Engineer: The target is a glutaredoxin from Georgenia, possibly just one domain of it. Where is the site?

Analyst: It spans neighbouring strands, a helix and nearby loops. All structures and binding outcomes here are computed, with no assay behind them.

Engineer: The target sequence is MSTSPARVTVVTAPGCPFYAGVVNTLDKLAERHDLTVIEVLAQTPEGMVLVDEFRPAMMPLVLVDGVYFSEGVLPAERLEQRLAETRSA

The starting nanobody is QVQLQESGGGLVQAGGSLRLSCAVSGISVRDAYMYWYRQAPGKQRELVAIILDSGTTIYADSAKGRFTISRDNTKNTVYLQMDNLKPEDTAVYYCNARINLRDYWGQGTQVTVSS

Folding the sequences together gives this model.
């Protein structure tokens, strides 16, 4: 398996109160981990596909490497643990 | 520096086929959301197709059944196969990459479909 960056996807809606906190957490983690971030608005065609698949109860929906990770407040310590496990493999 | 370069456009008769290519440098197409848009004279730019980092494809209604988006991760290139072309498909076609909170655009390639 190649050592490509972890892919973090953030699905959000206009005016979501948790969005800024999620972005700030990802910015901090990007200083220490090799990751890429894709932001998706829920009402776009690509956003609707993700919402239909994962059916989050709240925004933002966060995926890591295409797999459900969290919704709402981003648990920074848990995400950092996940990123560290990927690098150790 | 991320660069996108489209090619493969041209003049084709209605019912014909073209394959557009978008050669990408500076990022891996595997890690981005990749889009094809088109813009006809006097009209707003419109979505044609999307391929997600997962490989999932999404098509605008105008493209379904006739166009296929794909990618070759080895060549770092995205394609748009256009079959059964119609005069209303005449437009400049643009490749777009979305990654790291940025949009990257190619210069566009002209597709002209004559009746």

Numbering is sequential along each chain. The first variant puts isoleucine in place of the binder's Val29 and Thr57, neither in steady contact, and proline in place of Arg98, which salt-bridges target Glu46. Does affinity improve?

Analyst: No, predicted affinity is far poorer than for the starting design, our reference. No reliable pose emerges. Proline removes the charge and constrains CDR3, but the three changes can't be separated.

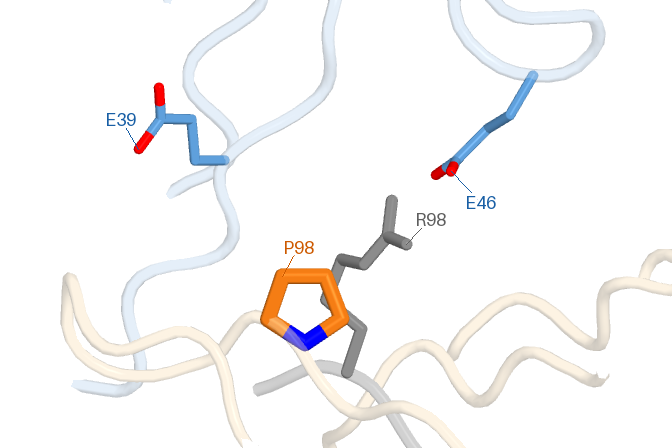
Proline in place of binder Arg98 near target Glu39 and Glu46, with the old side chain gray, the new one orange and target residues blue. Each close-up shows one of several predicted models, with close polar atoms joined by dashes; a bond that most other predictions lack is treated as absent in the text.

Engineer: Can I safely order threonine in place of Tyr35, which hydrogen-bonds to and packs against target Glu46?

Analyst: No, binding is expected to drop sharply, and the placement is uncertain. Threonine keeps a hydroxyl but probably lacks the reach and packing surface of the ring.

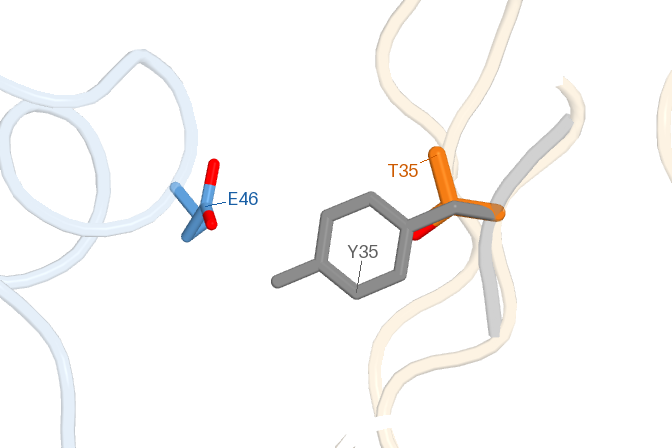
Threonine in place of Tyr35 near target Glu46, overlaid on the earlier design's pose.

Engineer: Asp53 rests against target Arg7 in a salt bridge. Is binding preserved with proline in its place?

Analyst: No, predicted binding is greatly reduced, with no dependable pose. Proline cannot pair with arginine and may also distort CDR2.

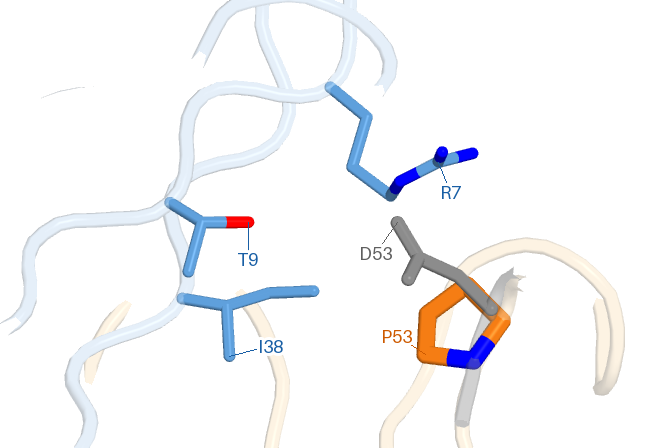
Proline in place of Asp53 near target Arg7, Thr9 and Ile38.

Engineer: Take isoleucine in place of Val29, phenylalanine in place of Tyr33 and histidine in place of Ile99. Tyr33 lies against target Ile38, Val40 and Glu46, and Ile99 against target Thr36. Is affinity better?

Analyst: Yes, predicted affinity is better, and this becomes the reference. Phe33 and His99 keep those partners, while Ile29 stays clear. Binder Arg98 now meets target Ile38, without its salt bridge. Phenylalanine may suit the largely nonpolar patch, though no single change can take credit.

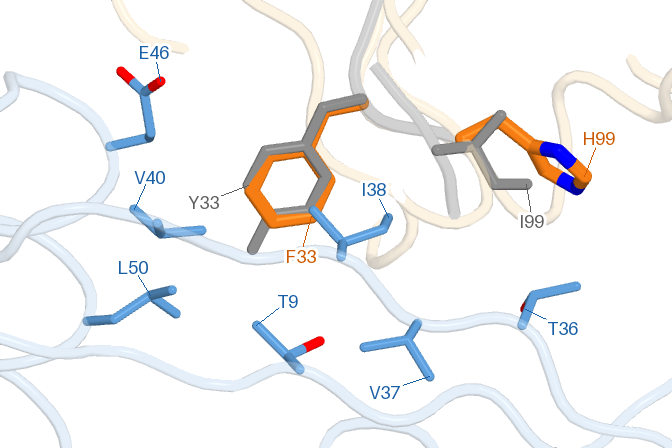
Phenylalanine in place of Tyr33 and histidine in place of Ile99, with target Thr36, Ile38, Val40 and Glu46.

Engineer: Can I order tryptophan in place of Phe33, glutamate in place of Asp53 and leucine in place of Thr56? Phe33 covers that patch, Asp53 pairs with target Arg7, and Thr56 grazes target Val49.

Analyst: Binding likely falls steeply, and no convincing complex is predicted. All three side chains grow, so crowding is plausible.

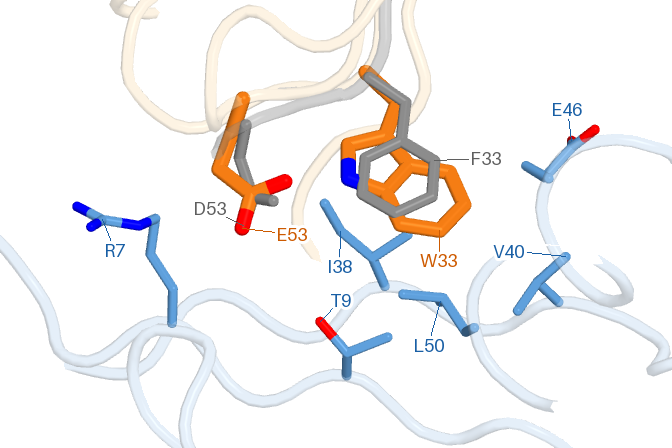
Tryptophan in place of Phe33 and glutamate in place of Asp53, near target Arg7, Ile38 and Val40.

Engineer: Is binding preserved with lysine in place of Arg98, which now leans on target Ile38?

Analyst: Preserved and improved, in the prediction, so Lys98 joins the reference. It keeps the Ile38 contact and restores the salt bridge to target Glu46. Its smaller charged tip may fit that acid more easily.

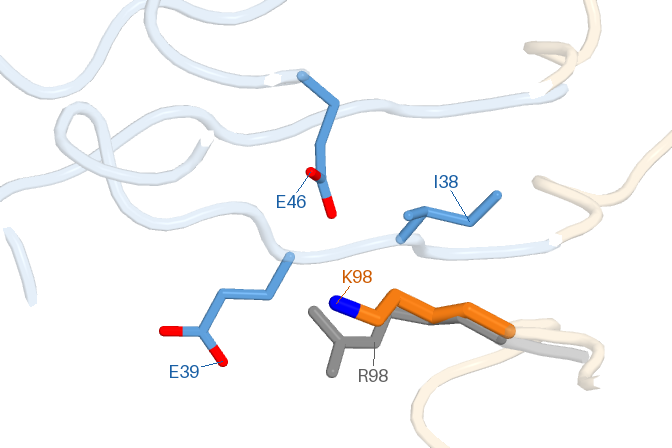
Lysine in place of Arg98, with target Ile38, Glu39 and Glu46.

Engineer: Consider isoleucine in place of Asp31, leucine in place of Tyr35 and phenylalanine in place of Asn100. Asp31 touches target Arg7 and Tyr35 bonds to target Glu46. Asn100 contacts target Thr36 and hydrogen-bonds to target Val37's backbone through both its backbone and side chain. Does affinity rise?

Analyst: No, computed affinity is far poorer and the pose unresolved. These nonpolar side chains cannot supply the hydrogen bonds of Tyr35 and Asn100, a likely cost.

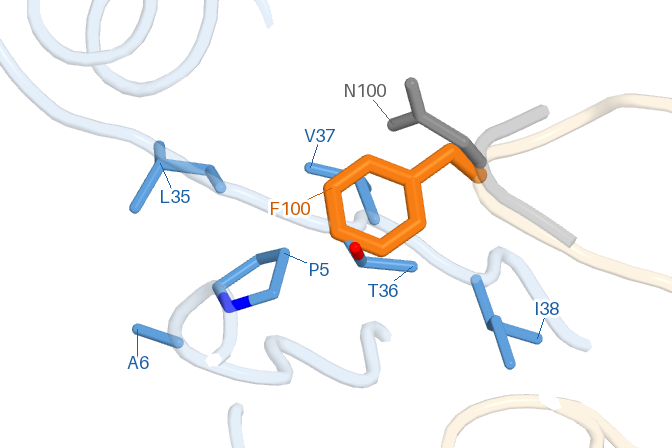
Phenylalanine in place of Asn100 near target Thr36 and Val37, overlaid on the earlier design's pose.

Engineer: Can I order leucine in place of Ile58, valine in place of Lys98 and threonine in place of His99? Ile58 sits on the target's Pro45, Glu46 and Val49, Lys98 on its Ile38 and Glu46, and His99 on its Thr36.

Analyst: Expect a large loss of binding, with no trustworthy pose. Valine forfeits the salt bridge, though the other changes may contribute.

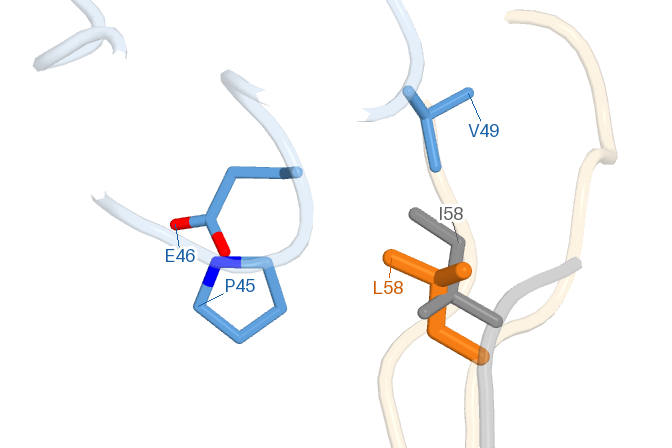
Leucine in place of Ile58 near target Pro45, Glu46 and Val49.

Engineer: Is binding preserved with tyrosine in place of both Phe33 and Asp53, and lysine in place of Leu101? The first two meet the nonpolar patch and target Arg7, respectively. Leu101 contacts target Val37 and Glu39, with a backbone bond to Val37.

Analyst: No, predicted binding is reduced. Both tyrosines hydrogen-bond to target Thr9, and Tyr53 also meets target Ile38 and bonds to Arg7's backbone. Binder Asp31 takes over the Arg7 salt bridge, and Lys101 forms one with target Asp27. But packing on target Glu39 and His99's contact with Thr36 disappear. The new polar bonds may not repay those losses and the water they displace.

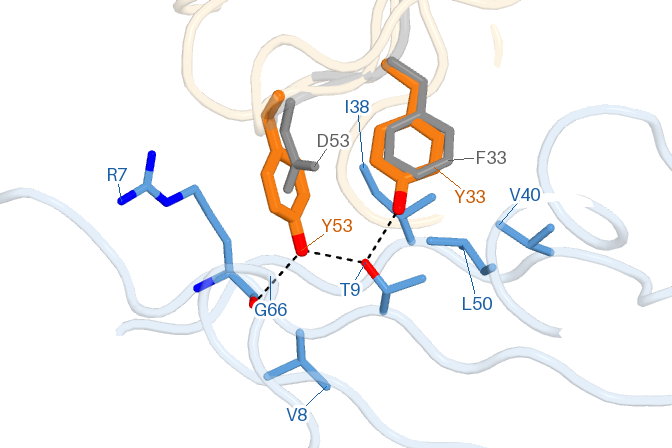
Tyrosine in place of Phe33 and Asp53, with target Arg7, Thr9, Ile38 and Val40.

Engineer: Does threonine in place of Asn100 alone, at target Thr36 and Val37, give better affinity?

Analyst: No, modelled affinity is much poorer. The bond between backbones survives, but the side-chain bond to Val37 and the Thr36 packing vanish. Asparagine's amide seems to be what fits this strand edge.

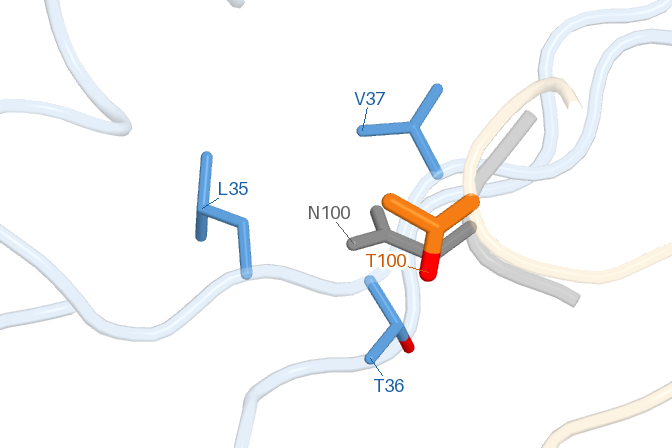
Threonine in place of Asn100, with target Leu35, Thr36 and Val37.

Engineer: Can I order proline in place of Tyr35, and arginine in place of both Thr56 and Asn100? They currently meet target Glu46, Val49 (faintly) and the strand edge, respectively.

Analyst: Binding is expected to be far weaker, and the pose is doubtful. Losing Tyr35 or Asn100 was costly alone, so either could explain it.

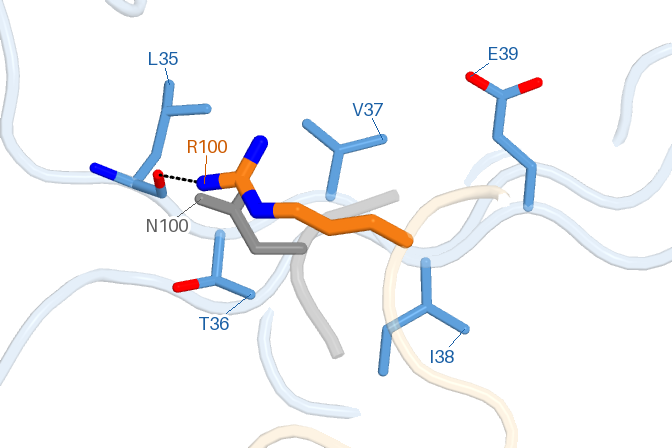
Arginine in place of Asn100 near target Thr36, Val37 and Ile38.

Engineer: Is binding preserved with leucine in place of Arg30 and Asn100, and phenylalanine in place of Leu101? Arg30 just brushes target Arg7, and the others hold target Val37.

Analyst: No, predicted binding collapses, with no settled pose. The missing amide is again a suspect, and the extra bulk may not fit.

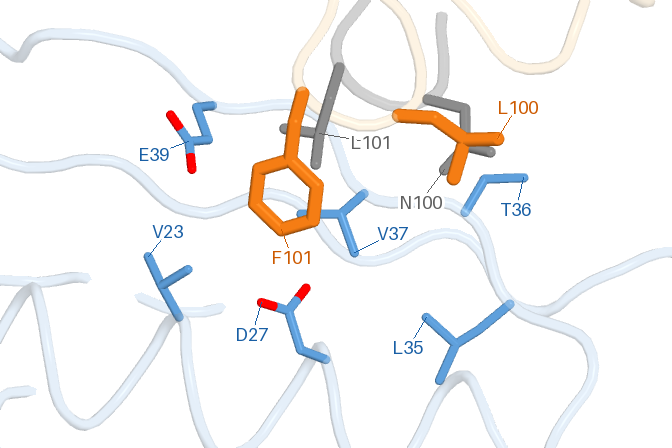
Leucine in place of Asn100 and phenylalanine in place of Leu101, near target Thr36, Val37 and Glu39.

Engineer: Take glutamine in place of Phe33, isoleucine in place of Tyr35 and proline in place of Lys98, all three touching target Glu46. Is affinity better?

Analyst: No, it is predicted to be far poorer, without a credible pose. Removing two rings and a charge probably dismantles the packing and pairing around that acid.

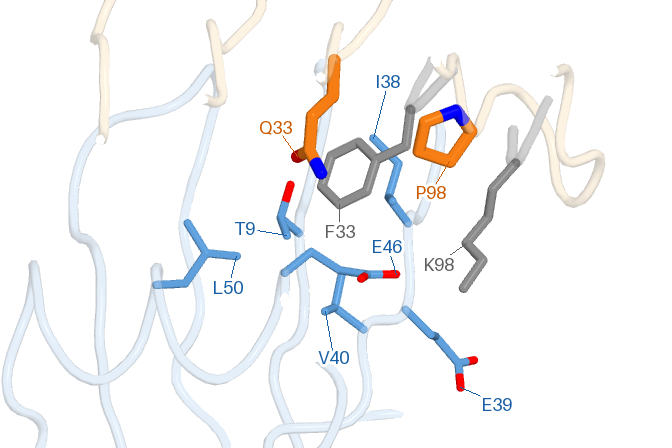
Glutamine in place of Phe33 and proline in place of Lys98, near target Ile38, Val40 and Glu46.

Engineer: Can I order glutamate in place of Asp103, which makes no lasting target contact?

Analyst: Yes, predicted binding holds about steady, so the reference stays. Glu103 makes no steady contact either. Binder Lys98 loses its packing on target Ile38, suggesting that contact is dispensable.

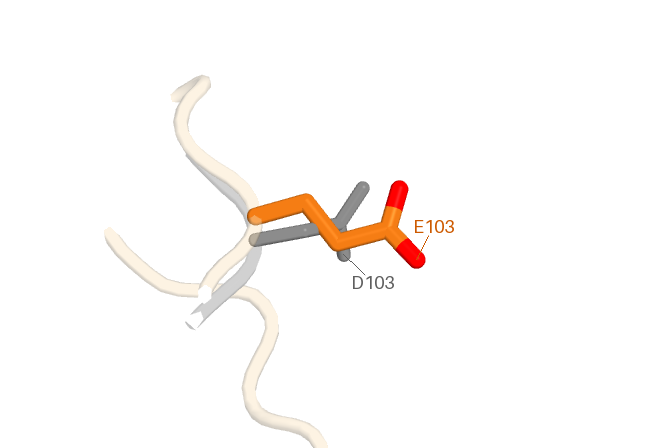
Glutamate in place of Asp103, with no target residue near enough to draw.

Engineer: Is binding preserved with threonine in place of Ser28 and Ser54, and leucine in place of Thr57? None steadily touches the target.

Analyst: Predicted binding improves, making this the reference. Of the three, only Thr54 reaches the target, skimming its Arg7 and Gly66. Binder Leu52 also gains packing on target Leu50. CDR2 may seat better, but the contacts don't reveal which change matters.

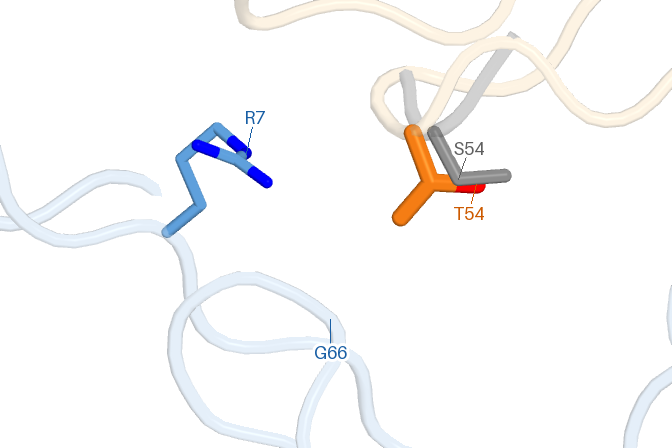
Threonine in place of Ser54, with target Arg7 and Gly66.

Engineer: Consider asparagine in place of Arg30, aspartate in place of Leu52 and tryptophan in place of Thr54. Arg30 sits near the like charge of target Arg7, Leu52 rests on target Leu50, and Thr54 skims target Arg7 and Gly66. Does affinity improve?

Analyst: No, predicted affinity is far poorer and the placement unreliable. A charge against Leu50 or tryptophan's bulk could outweigh any relief of repulsion.

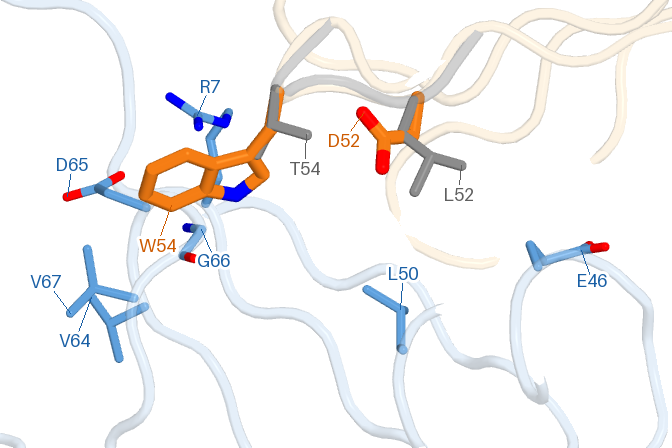
Aspartate in place of Leu52 and tryptophan in place of Thr54 near target Arg7, Leu50 and Gly66, overlaid on the earlier design's pose.

Engineer: Which design comes out best?

Analyst: The one carrying Thr28, Ile29, Phe33, Thr54, Leu57, Lys98 and His99. It is predicted to bind far better than the start, with a confidently modelled interface.

Its sequence is QVQLQESGGGLVQAGGSLRLSCAVSGITIRDAFMYWYRQAPGKQRELVAIILDTGTLIYADSAKGRFTISRDNTKNTVYLQMDNLKPEDTAVYYCNAKHNLRDYWGQGTQVTVSS

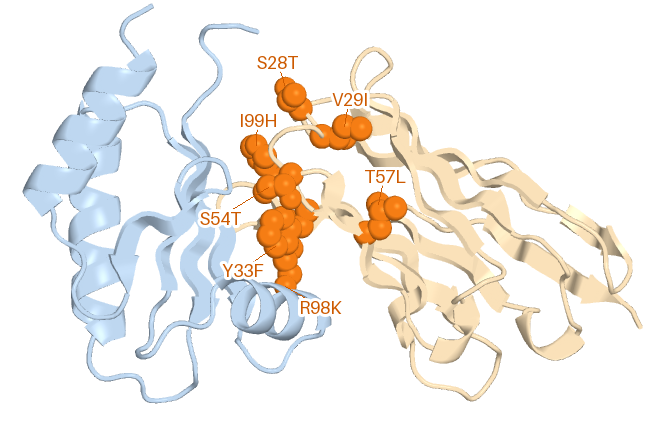
The final complex, target pale blue and binder pale orange, with side chains that differ from the start as orange spheres.

Engineer: What does this target want from a binder?

Analyst: The predictions favor surrounding target Glu46 with Tyr35's ring and hydroxyl and Lys98's charge. They favor Asn100's amide at the backbone of target Val37, and Asp53's acid facing target Arg7. Single changes support those four choices.

Less directly, they favor nonpolar packing: Phe33 on target Ile38 and Val40, Leu52 on target Leu50, Ile58 on target Pro45 and Val49, and Leu101 on target Val37 and Glu39. They argue against proline at contact positions, enlarging several interface residues at once, and trading established polar partners for hydrophobic side chains.